User: A lone tryptophan sits in a helix of the flagellar export chaperone FliS from a Clostridiales bacterium. How does this 82-residue minibinder meet the surface around it?

Target: MDNRRKFLSQEYLKQKVMTANPAELIVILVESCIKNLKLAEIYYTEQKSIDKTNSCLIKSQDIIIELINCLDMNISLSSQLLEIYNFLLSSIRKINIKKDFSKMQDLLDILNSMRDTWEQIATLPSASPAASTPSFVSEVG

Starting binder: SKKKVKAFKKAFKKFLKRLKKFLKKGDDDEEDKEEIKEMFSELLDLYEEVMKELKKSGDDAKIFEIQFKLLMLRLFFSIFLN

A model of the two together, with the target as the first chain:
């Protein structure tokens, strides 16, 4: 009964992820990245498990690569997002190579701020923007 | 620059709150549009001041954190408002 209930719960979560809007998907990815970075530090400092540390840092890198792969380079803002994502990716790789977690909090602060920003923007209504687009949007240059 | 970063984050949150109210109302009120435009212009002024100071100090992590907030707002306008 527990295994069947767990299996059905995992299938429900898979369907929810597949139907989540783009902002919700990014939040899920960023939260998973944060979780793996925190676990990597715990595995290294408390359990002294290099294999689990590496696995968590690789998963964190794969999440950033997925965000990069989601970029549409036909959108002019995507090059600036790519710079930010490359900084995050480089930061994780430096931690992994050096096993130096001294700057982990700086990295987590950025990721937490990204999650908070996406969550705030996800609360914006998308149903009404066509009637009321402010003219200054084209001036963000 | 820690003080100006805090001011920018406060102005960013205030702008999003006002934008949310405007979008939920869904009207063509020109005073509302002008208020949003003025708040965004003020936000951009703070952004430029903060980025100028952060670039002098070389705090790359904070630079990217602040840059991301504005980029997400601009991306929202591009995707949802064309």
């Amino acid at each position: 009964m527990d295994n069947r209930r767990k299996f059905l719960s995992q299938e429900y979560l898979k369907q929810k992820v597949m139907t989540a809007n783009p902002a919700e998907l990014i939040v899920i990815l960023v939260e998973s990245c944060i979780k793996n970075l925190k676990l990597a530090e715990i595995y290294y400092t408390e359990q002294k498990s290099i294999d689990k540390t590496n696995s968590c840092l690789i998963k964190s890198q794969d999440i950033i690569i997925e965000l990069i792969n989601c970029l549409d380079m036909n959108i002019s803002l995507s090059s600036q997002l790519l710079e930010i994502y490359n900084f995050l990716l480089s930061s994780i790789r430096k931690i992994n190579i050096k096993k130096d977690f001294s700057k982990m909090q700086d990295l987590l602060d950025i990721l937490n701020s990204m999650r908070d920003t996406w969550e705030q923007i996800a609360t914006l209504p998308s149903a009404s923007p066509a009637a009321s687009t402010p003219s200054f949007v084209s001036e963000v240059g | 620059s820690k003080k100006k970063v805090k001011a920018f984050k406060k102005a960013f949150k205030k702008f999003l709150k006002r934008l949310k109210k405007f979008l939920k109302k869904g009207d063509d009120d020109e005073e509302d549009k002008e208020e949003i435009k003025e708040m965004f212009s003020e936000l951009l002024d703070l952004y430029e001041e903060v980025m100028k100071e952060l670039k002098k100090s070389g705090d790359d992590a904070k630079i990217f954190e602040i840059q991301f907030k504005l980029l997400m707002l601009r991306l929202f306008f591009s995707i949802f408002l064309n």

Reply: All structures and binding effects here are computed, not measured. The binder's third helix lays Phe68 and Met72 against that tryptophan, the target's Trp118, and its hydrophobic neighbors. The first helix reaches the target from Thr117 to Pro125, and the second meets Phe136 in the target's tail. Each mutant is compared with the reference, the best design so far, which is initially the starting binder.

User: What happens with leucine in place of the binder's Lys20, which rests against the target's Thr123 and Leu124?

Reply: Predicted affinity falls, and the mutant has no reliable bound structure. Lysine may suit this helix end because its carbon chain can touch the target while its charge stays in water.

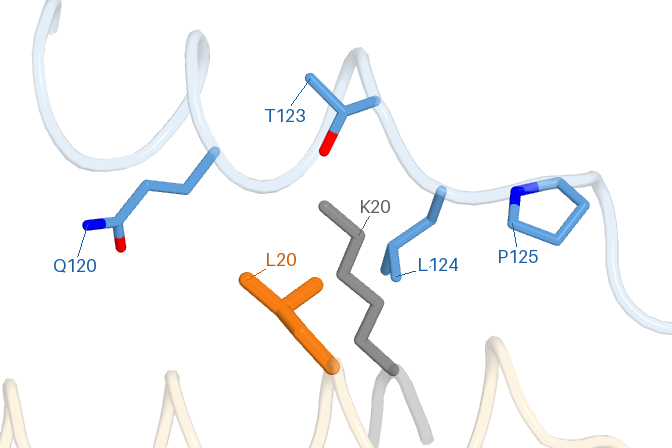
Leucine in place of Lys20 near Thr123 and Leu124, with the old side chain gray, the new one orange and target residues blue. Dashes in these pictures mark polar contacts in a single prediction; some don't hold up in repeat predictions, and the text doesn't count them.

User: The binder's Lys69 lies against the target's Thr117 and hydrogen-bonds to it. What about asparagine there?

Reply: That swap is disfavored by the calculation, which cannot place the binder with confidence. Asparagine can form hydrogen bonds too, but is probably too short to make this one.

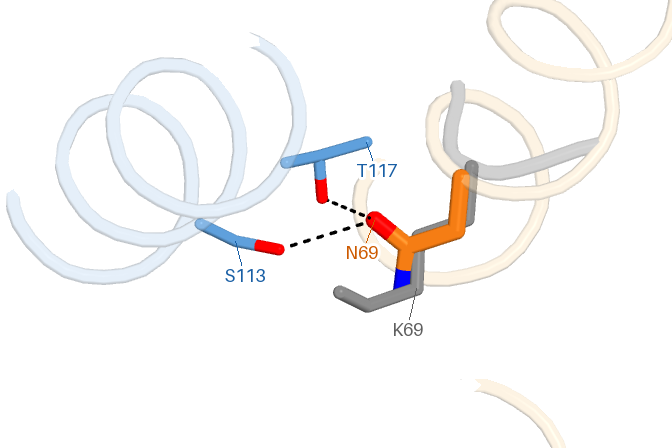
Asparagine in place of Lys69, with the target's Ser113 and Thr117.

User: Suppose methionine goes in place of Leu16, which touches the target's Gln120, and leucine in place of Gln67, which touches the target's Ile84.

Reply: Predicted affinity is lower. With no dependable model of the complex and both swaps made together, neither can be singled out.

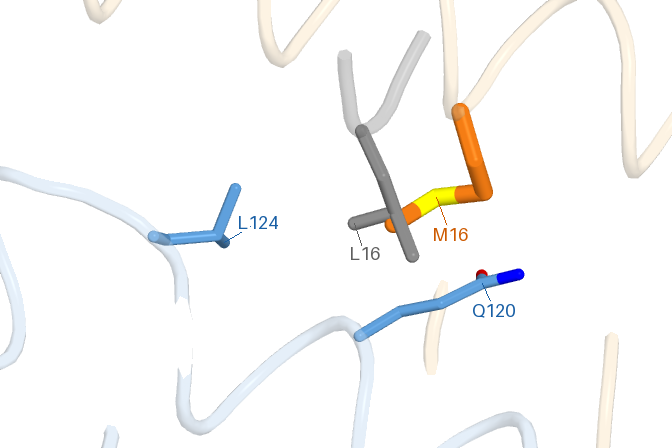
Methionine in place of Leu16, with the target's Gln120 and Leu124.

User: And valine in place of the binder's Leu23, which sits against the target's Leu124 and Pro125?

Reply: Predicted affinity falls, and the binding geometry is uncertain. Valine is shorter and less suited to helices, so it may lose reach or unsettle the first helix.

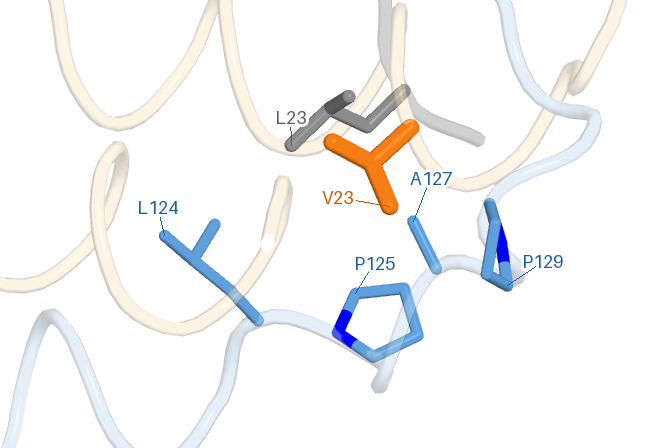
Valine in place of Leu23, with the target's Leu124 and Pro125.

User: What if leucine in place of Lys20 is paired with lysine in place of Phe64, whose ring contacts the target's Glu83, Ile84 and Phe87?

Reply: The pair is disfavored by the calculation and yields no trustworthy arrangement. Leucine at binder position 20 does the same alone, so this says little about position 64.

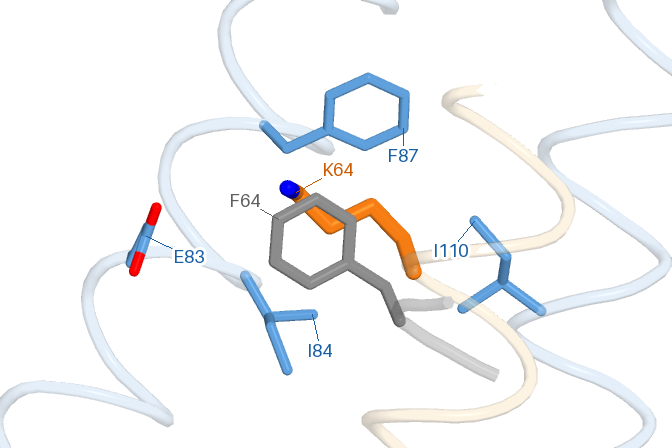
Lysine in place of Phe64, with the target's Glu83, Ile84 and Phe87.

User: The binder's Phe80 touches the target's Ser126, while the binder's Leu81 only grazes Pro129 and Thr133. How about valine in place of Phe80 with tyrosine in place of Leu81?

Reply: Predicted affinity rises, and this mutant becomes the reference. Val80 meets the target's Ala127, and Tyr81 lies against its Thr133, Pro134 and Val137. The binder's Phe40 and Phe77 also pick up the target's Glu139 and Val140, respectively. A broad ring plausibly gives the tail a surface to settle on, though either swap could contribute.

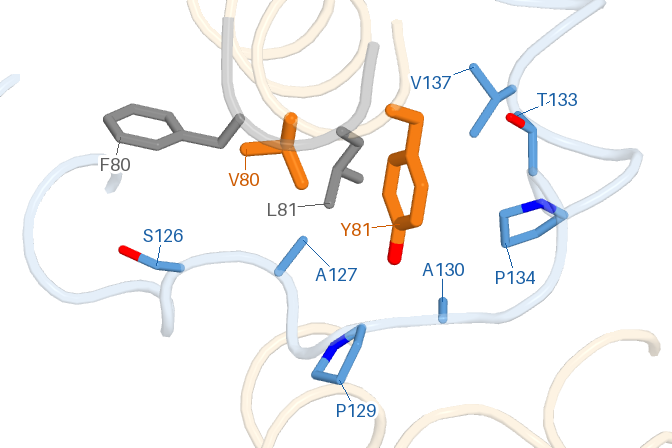
Valine in place of Phe80 and tyrosine in place of Leu81, with the target's Ala127, Thr133, Pro134 and Val137.

User: What does glutamine do in place of the binder's Glu65, which now leans on the target's Ser113?

Reply: Predicted affinity is lower. Gln65 keeps Ser113 and adds the target's Ile110, while the binder's Phe40 loses the target's Glu139. These shifts offer no clear explanation.

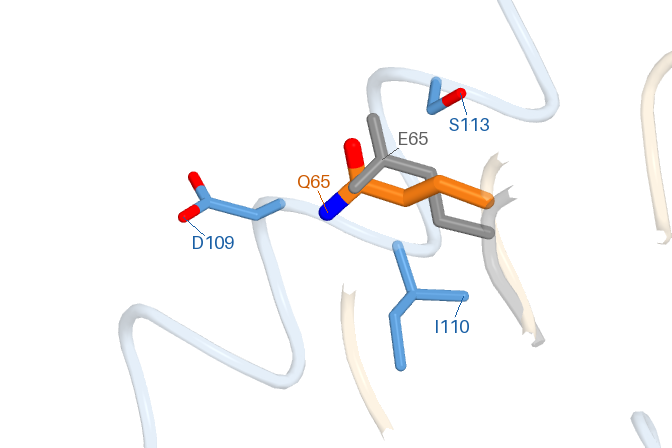
Glutamine in place of Glu65, with the target's Asp109, Ile110 and Ser113.

User: In the reference, the binder's Gln67 just brushes the target's Ile84. What about methionine there?

Reply: Predicted affinity falls. Met67 makes fuller contact with Ile84, and the binder's Leu23 regains the target's Leu124, though the Phe40 contact with Glu139 goes. Added packing is evidently not enough; a polar side chain may better suit a spot near the target's Gln80 and Glu83.

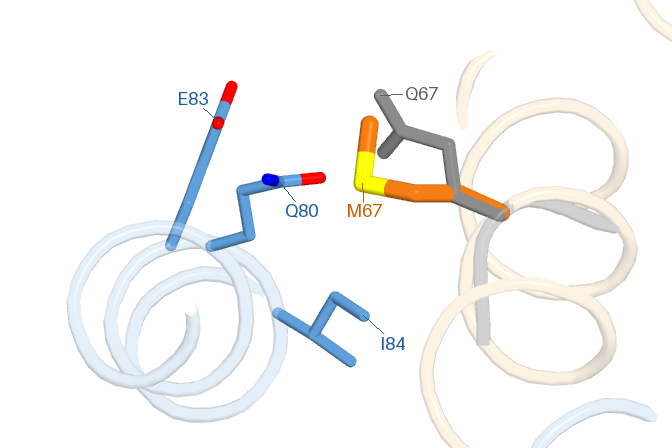
Methionine in place of Gln67, with the target's Gln80, Glu83 and Ile84.

User: The binder's Arg74 touches the target's Leu77 and Val140 and hydrogen-bonds to the Val140 backbone. How does tyrosine fare in its place?

Reply: Predicted affinity is much lower. Tyr74 touches both residues but lacks the hydrogen bond. The binder's Phe68, Leu75 and Phe40 lose the target's Thr117, Leu77 and Glu139, respectively. In exchange, Leu75 reaches the target's Trp118 and Gln67 hydrogen-bonds to the target's Gln80. The rigid ring probably both gives up a polar hold on the tail and disturbs the central packing.

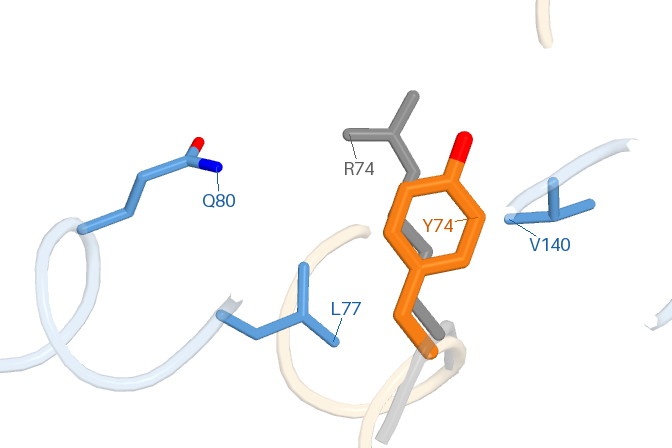
Tyrosine in place of Arg74, with the target's Leu77, Gln80 and Val140.

User: Take valine in place of Leu23, now touching the target's Pro125, plus isoleucine in place of Tyr81, which covers the target's Thr133, Pro134 and Val137.

Reply: Predicted affinity falls sharply, and no convincing complex emerges. Losing the ring may matter, but the valine is already disfavored by the calculation on its own, so the cost cannot be apportioned.

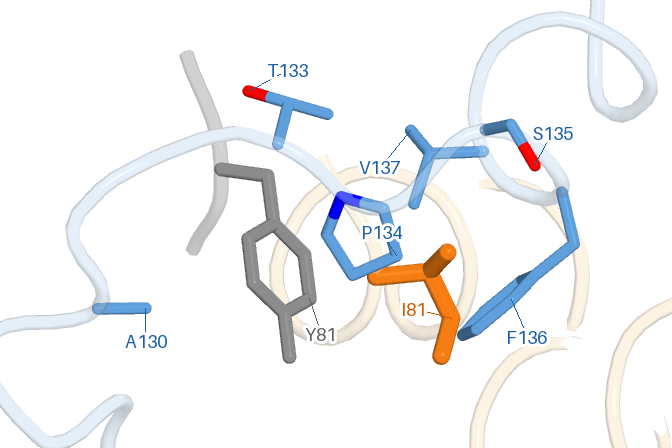
Isoleucine in place of Tyr81, laid onto the earlier design's pose, with the target's Thr133, Pro134 and Val137.

User: What about glutamate in place of that same Tyr81, along with tyrosine in place of Phe12, which contacts the target's Thr117?

Reply: This pair is strongly disfavored by the calculation, with the binder's placement unresolved. A charge would seem a poor partner for the target's proline and valine, but the added hydroxyl at binder position 12 could also be responsible.

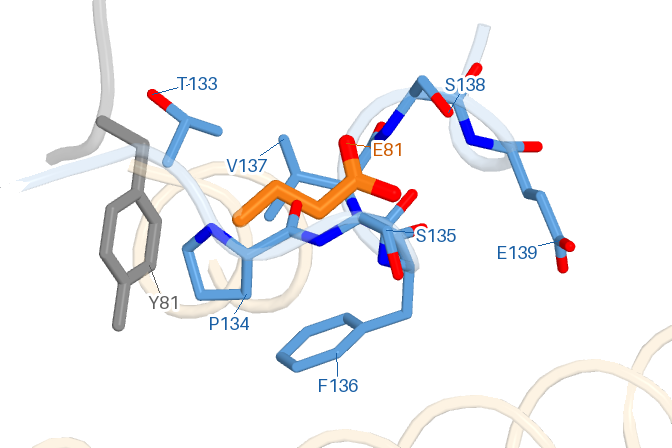
Glutamate in place of Tyr81, laid onto the earlier design's pose, with the target's Thr133, Pro134 and Val137.

User: The binder's Leu73 makes only glancing contact with the target's Ile121. What happens with histidine there?

Reply: Predicted affinity is far lower, and there is no reliable bound model. So slight a contact does not explain it. Perhaps leucine supports the binder's own helix packing, which a polar ring would upset.

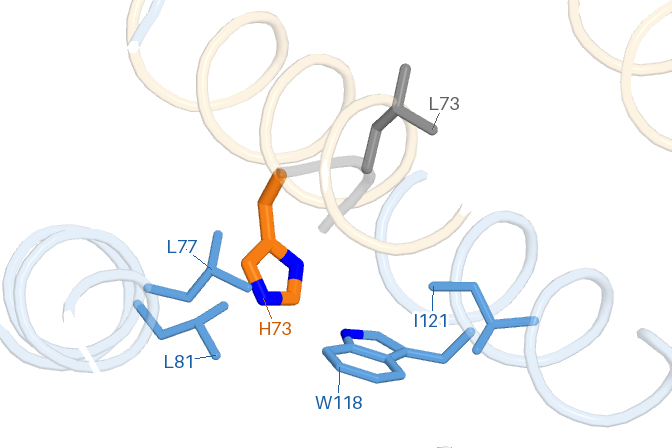
Histidine in place of Leu73, with the target's Trp118 and Ile121.

User: How about lysine in place of Phe64 by itself? That ring now touches the target's Ile84 and Phe87.

Reply: Predicted affinity is higher, making this the reference. Lys64 keeps both contacts, and the binder's Ala61 gains the target's Asp106. Phe40 loses the target's Glu139 here too, so that contact seems dispensable. Lysine's carbon chain likely supplies enough packing while its charge suits an acidic neighborhood that includes the target's Glu83, although no salt bridge appears.

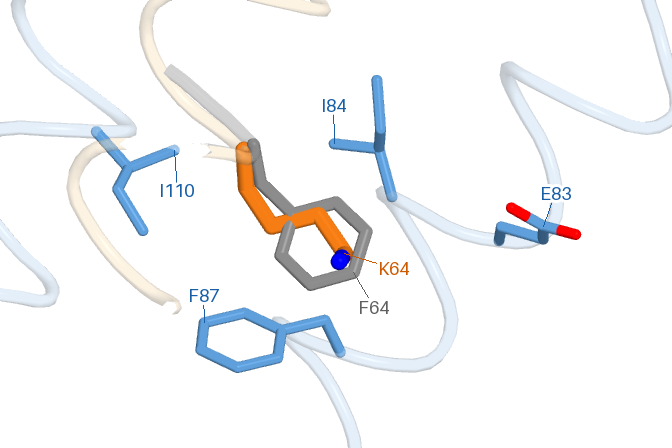
Lysine in place of Phe64, with the target's Glu83, Ile84 and Phe87.

User: And leucine alone in place of the binder's Gln67, which still only skims the target's Ile84?

Reply: Predicted affinity falls. Leu67 settles against Ile84, but the binder's Leu71 loses the target's Leu77. As with methionine, a nonpolar side chain adds contact without benefit, suggesting a partly exposed position better served by glutamine.

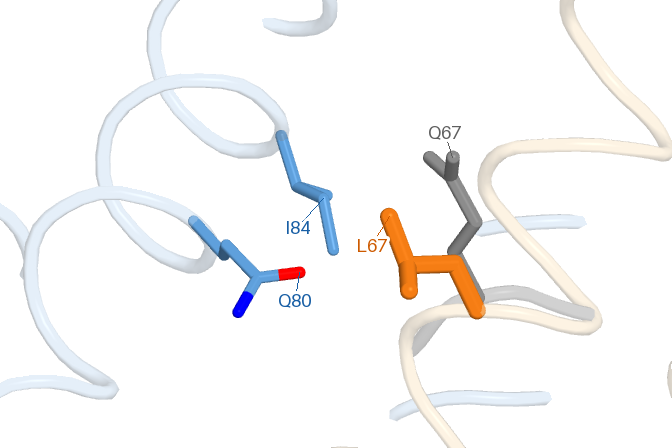
Leucine in place of Gln67, with the target's Gln80 and Ile84.

User: What about glutamate in place of the binder's Asp60, next to the target's Phe87?

Reply: Predicted affinity is about unchanged, and the reference keeps aspartate. Glu60 touches the same ring with the same charge, so the extra length apparently matters little.

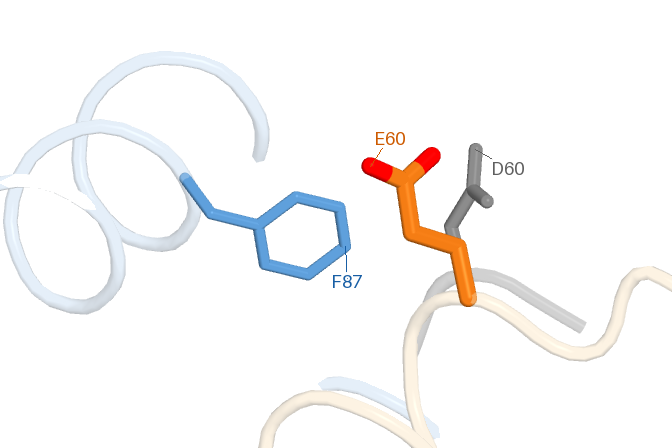
Glutamate in place of Asp60, with the target's Phe87.

User: Consider glutamine in place of Glu65, methionine in place of Leu75 and glutamine in place of Ile79. Glu65 now touches the target's Ile110 and Ser113, Leu75 touches its Leu77, and Ile79 has no lasting contact with it.

Reply: The combination is favored by the calculation and becomes the reference. Gln65 keeps its partners and adds the target's Asp109, while Met75 spans the target's Leu77 and Leu81. Gln79 still has no stable partner, and the binder's Lys64 gains the target's Ile110. Flexible methionine may fit the hydrophobic patch better, and glutamine may ease repulsion near Asp109. Yet that glutamine alone lowers predicted affinity in an earlier reference, so no single swap gets the credit.

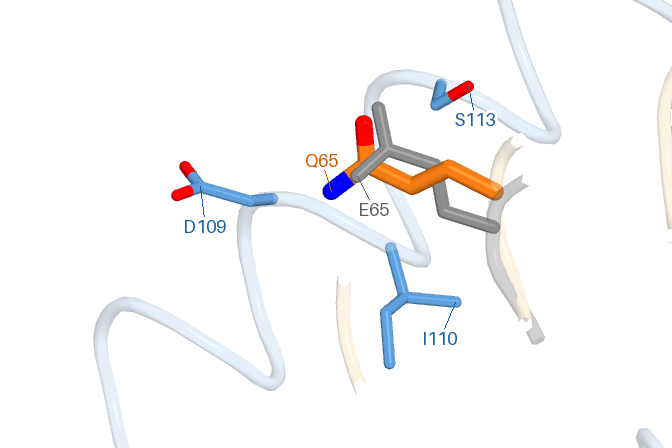
Glutamine in place of Glu65, with the target's Asp109, Ile110 and Ser113.

User: Which design comes out best overall?

Reply: That latest mutant, which carries Lys64, Gln65, Met75, Gln79, Val80 and Tyr81. Its predicted affinity is far higher than the starting binder's, and its interface is confidently modelled.

Final binder: SKKKVKAFKKAFKKFLKRLKKFLKKGDDDEEDKEEIKEMFSELLDLYEEVMKELKKSGDDAKIKQIQFKLLMLRMFFSQVYN

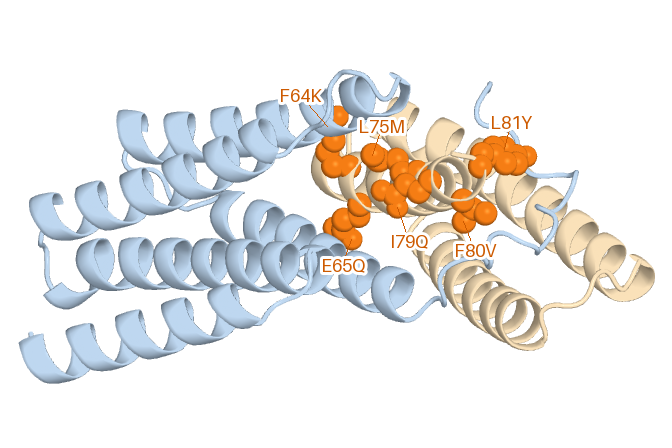
The whole final complex, with the target pale blue, the binder pale orange and side chains that differ from the start as orange spheres.

User: So what does this target want from a binder?

Reply: The predictions favor a hydrophobic center, with the binder's Phe68, Leu71, Met72, Met75 and Phe76 covering the target's Leu77, Leu81, Ile84, Met114, Trp118 and Ile121. Of these binder positions only 75 is varied, so the others' roles rest on modelled contacts. Aromatic residues meet the target's tail: the binder's Phe15, Phe40 and Phe77 at Phe136, and its Tyr81 at Thr133.

Around that center, the calculation favors long polar side chains on the binder: lysine at 20 and 64, Lys69 bonding to the target's Thr117, glutamine at 67, and arginine at 74, though its bond to the tail is absent from the final model. Either acidic residue serves at 60, and glutamine at 65 is favored only in combination.

The predictions argue against shortening the binder's Leu23 or Lys69, putting histidine at 73 or tyrosine at 74, and making 20 or 67 hydrophobic. Replacing Tyr81 also looks risky, though it is only replaced alongside other swaps.